Designing a minibinder against Cmr5

How can a small protein hold on to a helical surface where oily and aromatic side chains lie among charged ones? It has to cover the former without leaving the latter short of water or polar partners. The target here is Cmr5, a CRISPR type III-B/RAMP module-associated protein from Candidatus Defluviicoccus seviourii.

Target sequence: MDNNIQLRRAKHALERVRETAKKRALVDEYLSSARGLPAEIRMNGLGQAVAMLRARGVKNKGAMALYEHVSDWMCRPNSPSPYHGKEKPEEALLDAIVGGKESAYRQAYVEIDAYLAWLKRFADAFLEKSDDARQKEAS

Starting binder, 82 residues: MDVEEEFEKLFDSSTFDSTDDRLKFMEEMLEFFETNEFSKEDYRHLSRFLSKLKKKYEDNRKLVRFFDIMMFLVEEFEESAQ

Co-folded model of the target and the binder:
Amino acid sequence: MDNNIQLRRAKHALERVRETAKKRALVDEYLSSARGLPAEIRMNGLGQAVAMLRARGVKNKGAMALYEHVSDWMCRPNSPSPYHGKEKPEEALLDAIVGGKESAYRQAYVEIDAYLAWLKRFADAFLEKSDDARQKEAS
Amino acid sequence: MDVEEEFEKLFDSSTFDSTDDRLKFMEEMLEFFETNEFSKEDYRHLSRFLSKLKKKYEDNRKLVRFFDIMMFLVEEFEESAQ
């Protein structure tokens, strides 16, 4: 049973990274955001980290894609997340966090961390920053 | 079943030249794990096989990273296996 849940997390994350890999314009910010989100959650809390990601997503399609991927995992039917079964799972995460109980918040924190461990690893392994983005980060 | 032999068949029938090729293989690998119930020893055999591949292709940074991710996967599922 636990083996199946790790497989489900990994399969979802990998599929989303593959979709992103096909959309060159999304990759730089998606990869940067995926690398940073786990630490942002630990330092700032789940609600603030997700809200800031969503806010960046308004103006950056790569950040929005990451939000939508994480939201879909957390809110889709049969997700292990306490926020499962939302009508538009790719959009619902921030509203679910704001409207949810503290017990749901703690369960969601555990689940998003487990999911992001896979997503970040696949993004690191298979996505590549553009030359301009690499030069900017190096400086 | 001989897990190393079956994995080797999957590996040998695949290409790894493009990012999409490597992502496709990773999806197939996850399906391989999903459709089979491997023991801890089975995963250890896979890990040793992947380590040999990593040495064989050590001059190719993308393949080394690819093998490292596969070895991480195998380790995670070994922890959960019987």

All structures and effects come from comparing computed models, and none is measured. Every replacement is in the binder, and each mutant is made from, and compared with, the best design so far, called the parent.

What happens on changing methionine 26 to leucine, glutamate 27 to aspartate and phenylalanine 33 to asparagine?

Prediction: The modelled interface deteriorates sharply, leaving no reliable placement for the binder. In the parent's second helix, Met26 lies against the target's Leu14, Phe122 and Phe126, Glu27 forms a salt bridge with its Arg18, and Phe33 grazes its Leu7. Shorter side chains may fail to reach these partners, but no single replacement can be blamed.

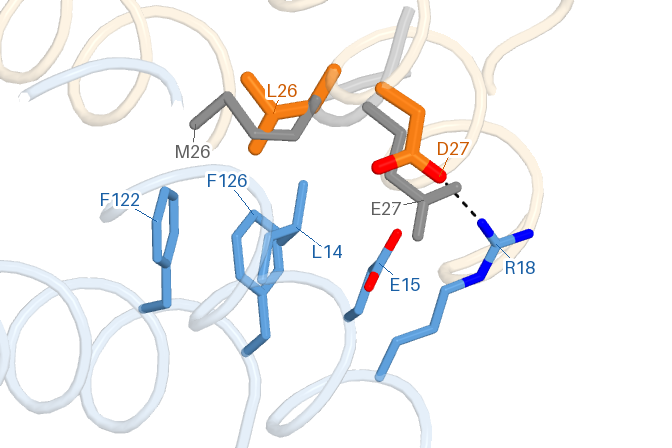
Methionine 26 to leucine and glutamate 27 to aspartate near the target's Leu14, Arg18, Phe122 and Phe126, with old side chains gray, new ones orange and target residues blue. Only one of the repeated predictions is pictured each time, with dashes for its possible hydrogen bonds; the discussion ignores those that don't recur across predictions.

What about phenylalanine 33 to leucine with glutamate 76 to valine?

Prediction: Predicted affinity is essentially unchanged, so the parent stays. Leu33 gives up a marginal contact, while Val76, in the fourth helix, still meets the target's Trp118 and adds its Gln6. Small gains and losses may cancel.

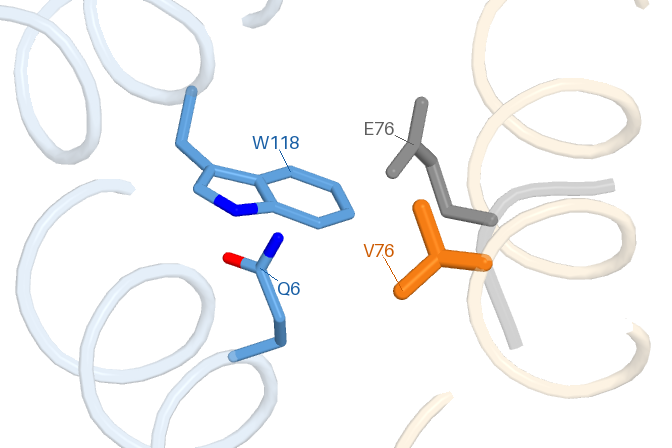
Glutamate 76 to valine beside the target's Gln6 and Trp118.

How does leucine 30 to methionine fare?

Prediction: It scores level with the parent and is not kept. Both side chains touch the target's Leu7, Ala10 and Leu14, but methionine trades its Lys11 for its Phe122. A flexible nonpolar chain seems an even exchange here.

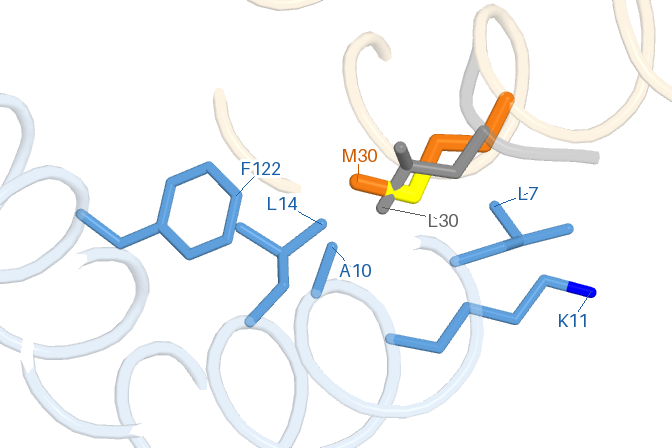
Leucine 30 to methionine among the target's Leu7, Ala10, Lys11, Leu14 and Phe122.

What does phenylalanine 77 to leucine do?

Prediction: Predicted affinity increases, and this mutant becomes the parent. Near the end of the fourth helix, leucine keeps the ring's contacts with the target's Gln6 and Leu7. That Leu7 now meets the binder's Phe33 instead of its Leu30 and Glu34, suggesting that the smaller side chain lets the helices settle differently.

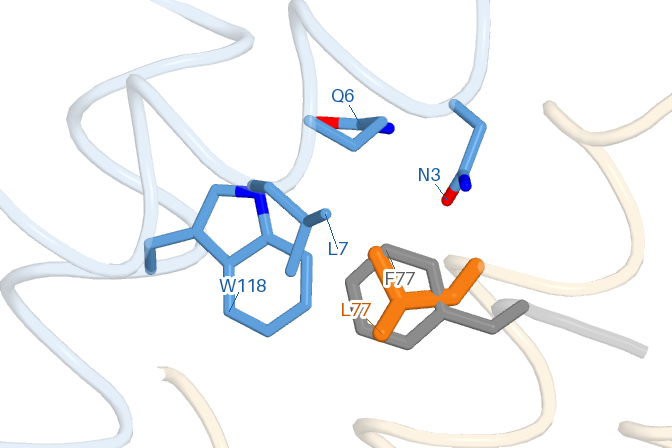
Phenylalanine 77 to leucine near the target's Gln6, Leu7 and Trp118.

And phenylalanine 72 to methionine?

Prediction: The modelled interface holds steady, and the parent is retained. The fourth-helix ring rests on the target's Trp118 and Arg121, whereas methionine only brushes Arg121. Those ring contacts apparently contribute little.

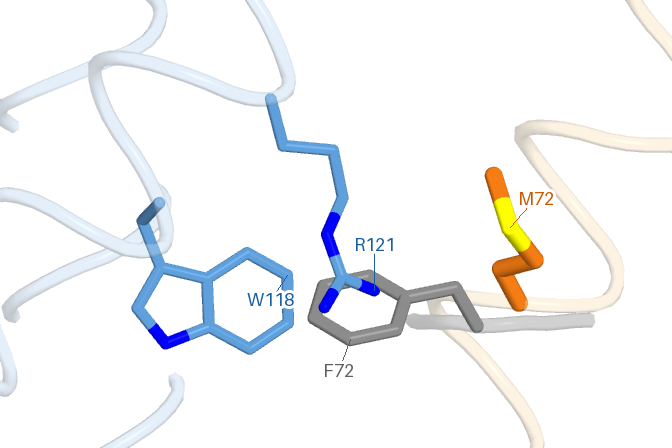
Phenylalanine 72 to methionine beside the target's Trp118 and Arg121.

What follows from leucine 23 to isoleucine with valine 64 to isoleucine?

Prediction: The mutant scores above the parent and takes its place. Ile23, in the second helix, keeps the target's Arg18 and Phe126 and also reaches its Leu14, while position 64 has no lasting target contact in either form. A better nonpolar fit at 23 is plausible, though the pair is not separated.

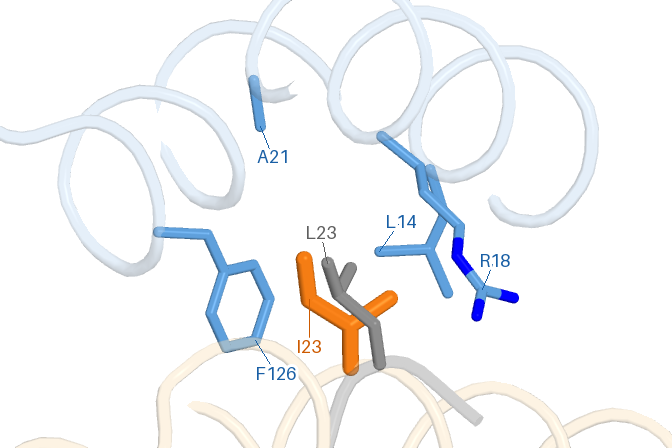
Leucine 23 to isoleucine near the target's Leu14, Arg18 and Phe126.

What if isoleucine 23 goes to valine, glutamate 34 to arginine and leucine 73 to tyrosine?

Prediction: Predicted affinity decreases steeply, and the model yields no trustworthy complex. Valine shortens a nonpolar contact, arginine puts a positive charge where glutamate paired with the target's Lys11, and tyrosine adds bulk beside its Trp118. Any of these could be responsible.

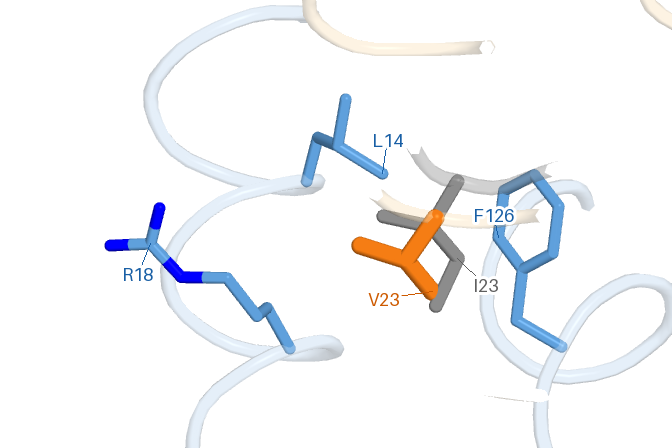
Isoleucine 23 to valine near the target's Leu14, Arg18 and Phe126.

What comes of threonine 35 to aspartate, glutamate 41 to aspartate and phenylalanine 72 to alanine?

Prediction: The modelled interface improves, and all three replacements pass into the new parent. Positions 35 and 41 make no consistent target contact, and Ala72 only skims the target's Arg121. The binder's Glu76 now forms a salt bridge with that arginine, while its Leu73 reaches the target's Phe122 and its Leu77 the target's Trp118. Removing the ring may make room, although methionine there brought no gain and the aspartates may contribute.

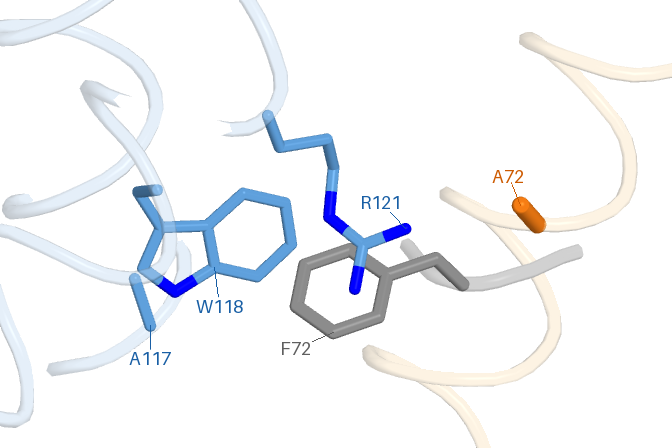
Phenylalanine 72 to alanine near the target's Trp118 and Arg121.

How about aspartate 12 to glycine with glutamate 31 to asparagine?

Prediction: Predicted affinity is lower, so neither is kept. The parent's Glu31 has a salt bridge to the target's Lys11, which neutral asparagine reduces to a hydrogen bond. Gly12 makes no regular target contact, but glycine could loosen the first helix.

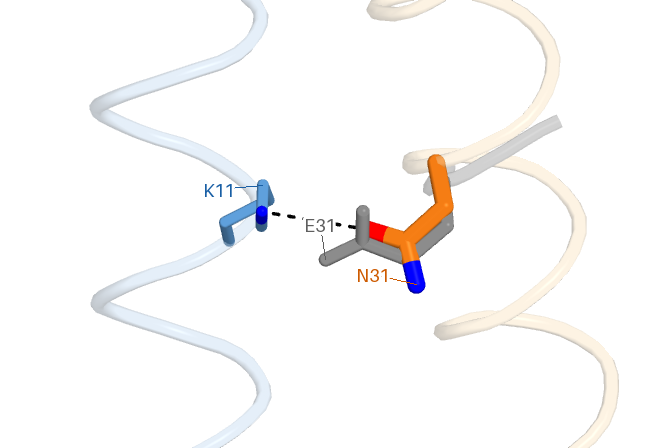
Glutamate 31 to asparagine beside the target's Lys11.

What is the effect of glutamate 76 to aspartate?

Prediction: The mutant scores below the parent. Aspartate still touches the target's Trp118 and pairs with its Arg121, but the binder's Glu31 loses the target's Lys11 and its Leu73 loses the target's Phe122. Perhaps the shorter acid holds its partner only by shifting the binder.

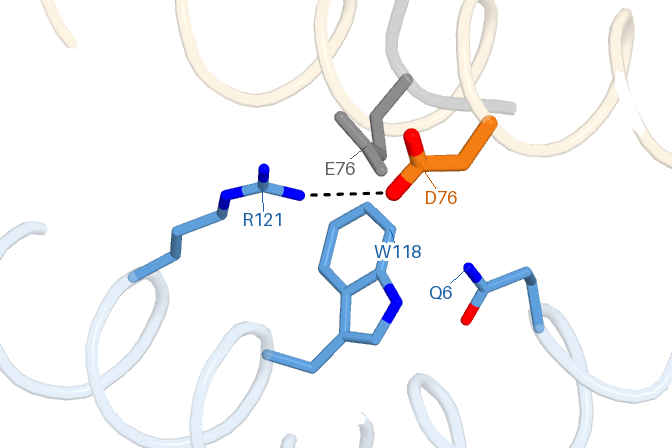
Glutamate 76 to aspartate near the target's Trp118 and Arg121.

What happens with aspartate 12 to glycine, glutamate 34 to serine and aspartate 68 to leucine?

Prediction: The modelled interface deteriorates. Ser34 exchanges a salt bridge to the target's Lys11 for hydrogen bonds to its Asp2 and Lys11, and the binder's Glu76 loses its own bridge. Weaker charge pairing may matter, but so may positions 12 and 68, despite their lack of stable target contacts.

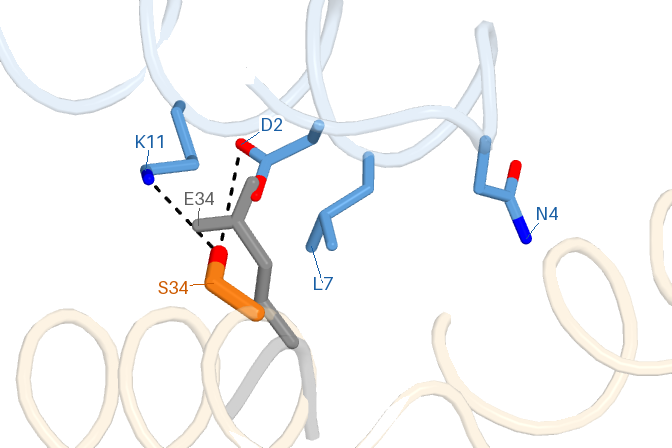
Glutamate 34 to serine near the target's Asp2 and Lys11.

And asparagine 60 to threonine?

Prediction: Predicted affinity decreases. Neither side chain at this loop position engages the target, yet contacts shift elsewhere, and the binder's Glu31 parts from the target's Lys11. Direct contacts do not explain the result.

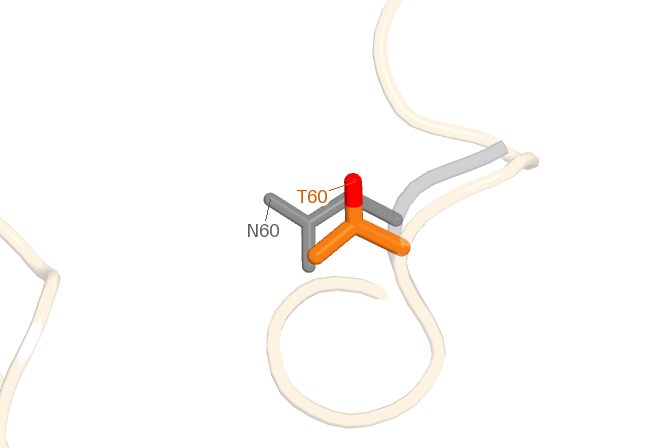
Asparagine 60 to threonine, with the old binder laid onto the new pose and no target residue close enough to draw.

How do valine 3 to phenylalanine and serine 47 to leucine fare together?

Prediction: The mutant scores about the same, and the parent remains. These positions, in the first and third helices, stay clear of the target, so the added nonpolar surface finds no partner there.

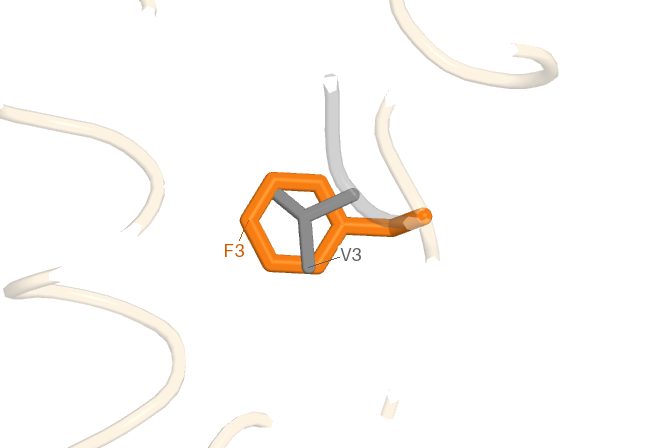
Valine 3 to phenylalanine, with no target residue close enough to draw.

What does leucine 77 to glutamine do?

Prediction: Predicted affinity is lower than the parent's. Leucine touches the target's Gln6, Leu7 and Trp118, whereas glutamine keeps only Leu7, and the salt bridges from the binder's Glu31 and Glu76 disappear. A polar amide seems ill suited to this largely nonpolar spot.

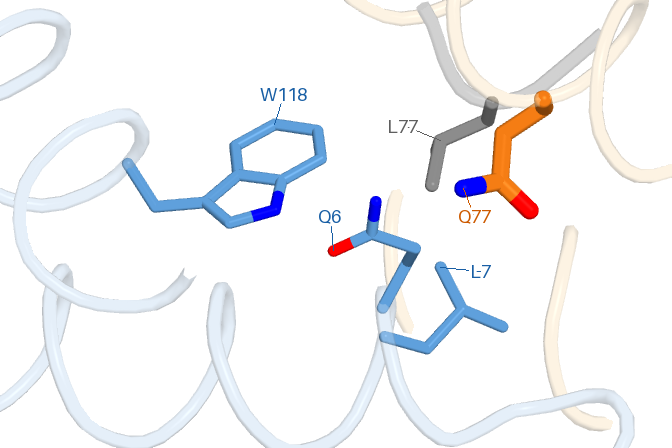
Leucine 77 to glutamine near the target's Gln6, Leu7 and Trp118.

What about leucine 30 to tyrosine with leucine 73 to isoleucine?

Prediction: The mutant scores far below the parent, with no dependable binding arrangement. The parent's Leu30 sits against the target's Ala10 and Lys11, and its Leu73 against the target's Trp118 and Phe122. Tyrosine may be too bulky where methionine fitted, or isoleucine's branch near the backbone may suit position 73 poorly.

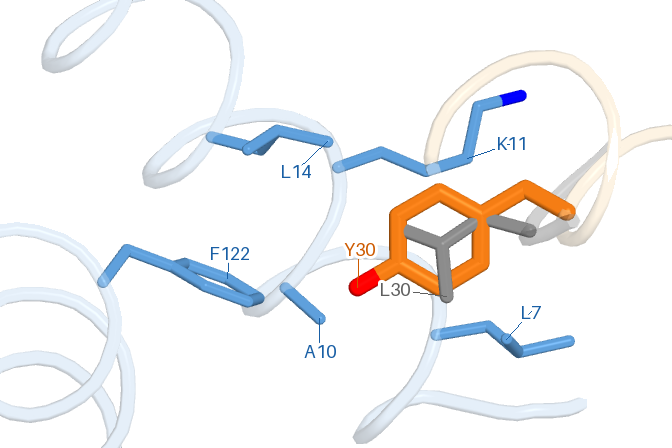
Leucine 30 to tyrosine among the target's Leu7, Ala10, Lys11, Leu14 and Phe122.

What follows from arginine 22 to glutamine, isoleucine 69 to valine and leucine 77 to isoleucine?

Prediction: The modelled interface deteriorates. Position 22 still grazes the target's Phe126 and position 69 still meets its Ala125, but Ile77 misses its Trp118, and the binder's Met26 loses the target's Phe126. Shape may matter at 77 as well as oiliness, though this mutant cannot isolate that.

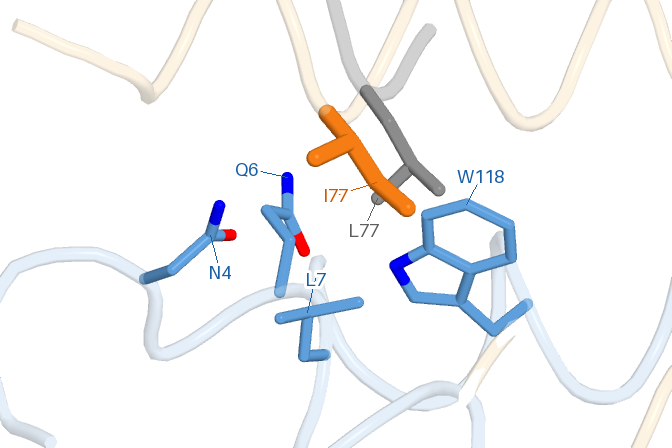
Leucine 77 to isoleucine near the target's Gln6, Leu7 and Trp118.

What comes of threonine 19 to isoleucine, glutamate 27 to arginine and glutamate 31 to leucine?

Prediction: Predicted affinity decreases. Ile19 keeps its loop contact with the target's Phe126. Arg27 pairs with the target's Glu15 but brings a like charge close to its Arg18, which also loses the binder's Asp20, and Leu31 abandons the target's Lys11. The lost charge pairs probably outweigh the new one.

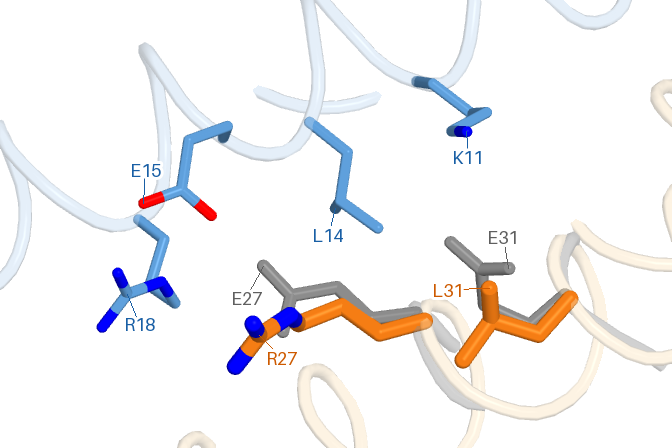
Glutamate 27 to arginine and glutamate 31 to leucine near the target's Lys11, Glu15 and Arg18.

The best design overall combines leucine 23 to isoleucine, threonine 35 to aspartate, glutamate 41 to aspartate, valine 64 to isoleucine, phenylalanine 72 to alanine and phenylalanine 77 to leucine. It scores far above the starting binder, and its interface is modelled with confidence.

Final sequence: MDVEEEFEKLFDSSTFDSTDDRIKFMEEMLEFFEDNEFSKDDYRHLSRFLSKLKKKYEDNRKLIRFFDIMMALVEELEESAQ

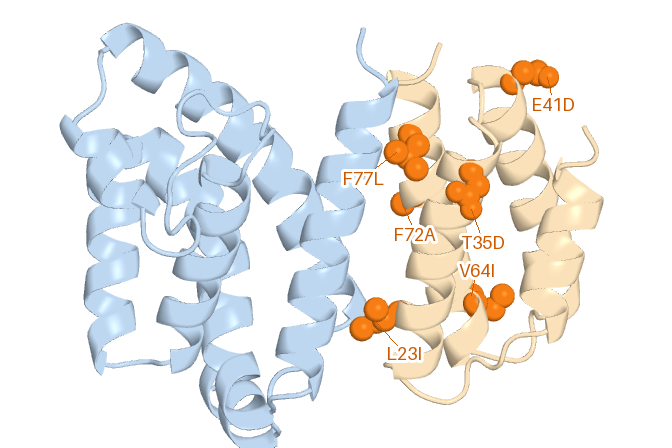
The final complex, with the target pale blue, the binder pale orange and side chains that differ from the start as orange spheres.

What, then, does this target want? The predictions favor medium-sized nonpolar side chains on the binder's second and fourth helices: isoleucine at 23, methionine at 26, leucine or methionine at 30, and leucine at 73 and 77. Together these cover the target's Leu7, Ala10, Leu14, Trp118, Phe122 and Phe126, while binder position 72 can be as small as alanine. Around that core they favor acids, with the binder's Asp20 and Glu27 facing the target's Arg18, its Glu31 and Glu34 facing Lys11, and its Glu76 facing Arg121.

Single replacements argue against phenylalanine or glutamine at binder position 77, aspartate at 76 and threonine at 60. Less certainly, because the evidence comes from combined replacements, the predictions discourage tyrosine at 30 or 73 and removing or reversing the negative charges that face the target's Lys11 and Arg18.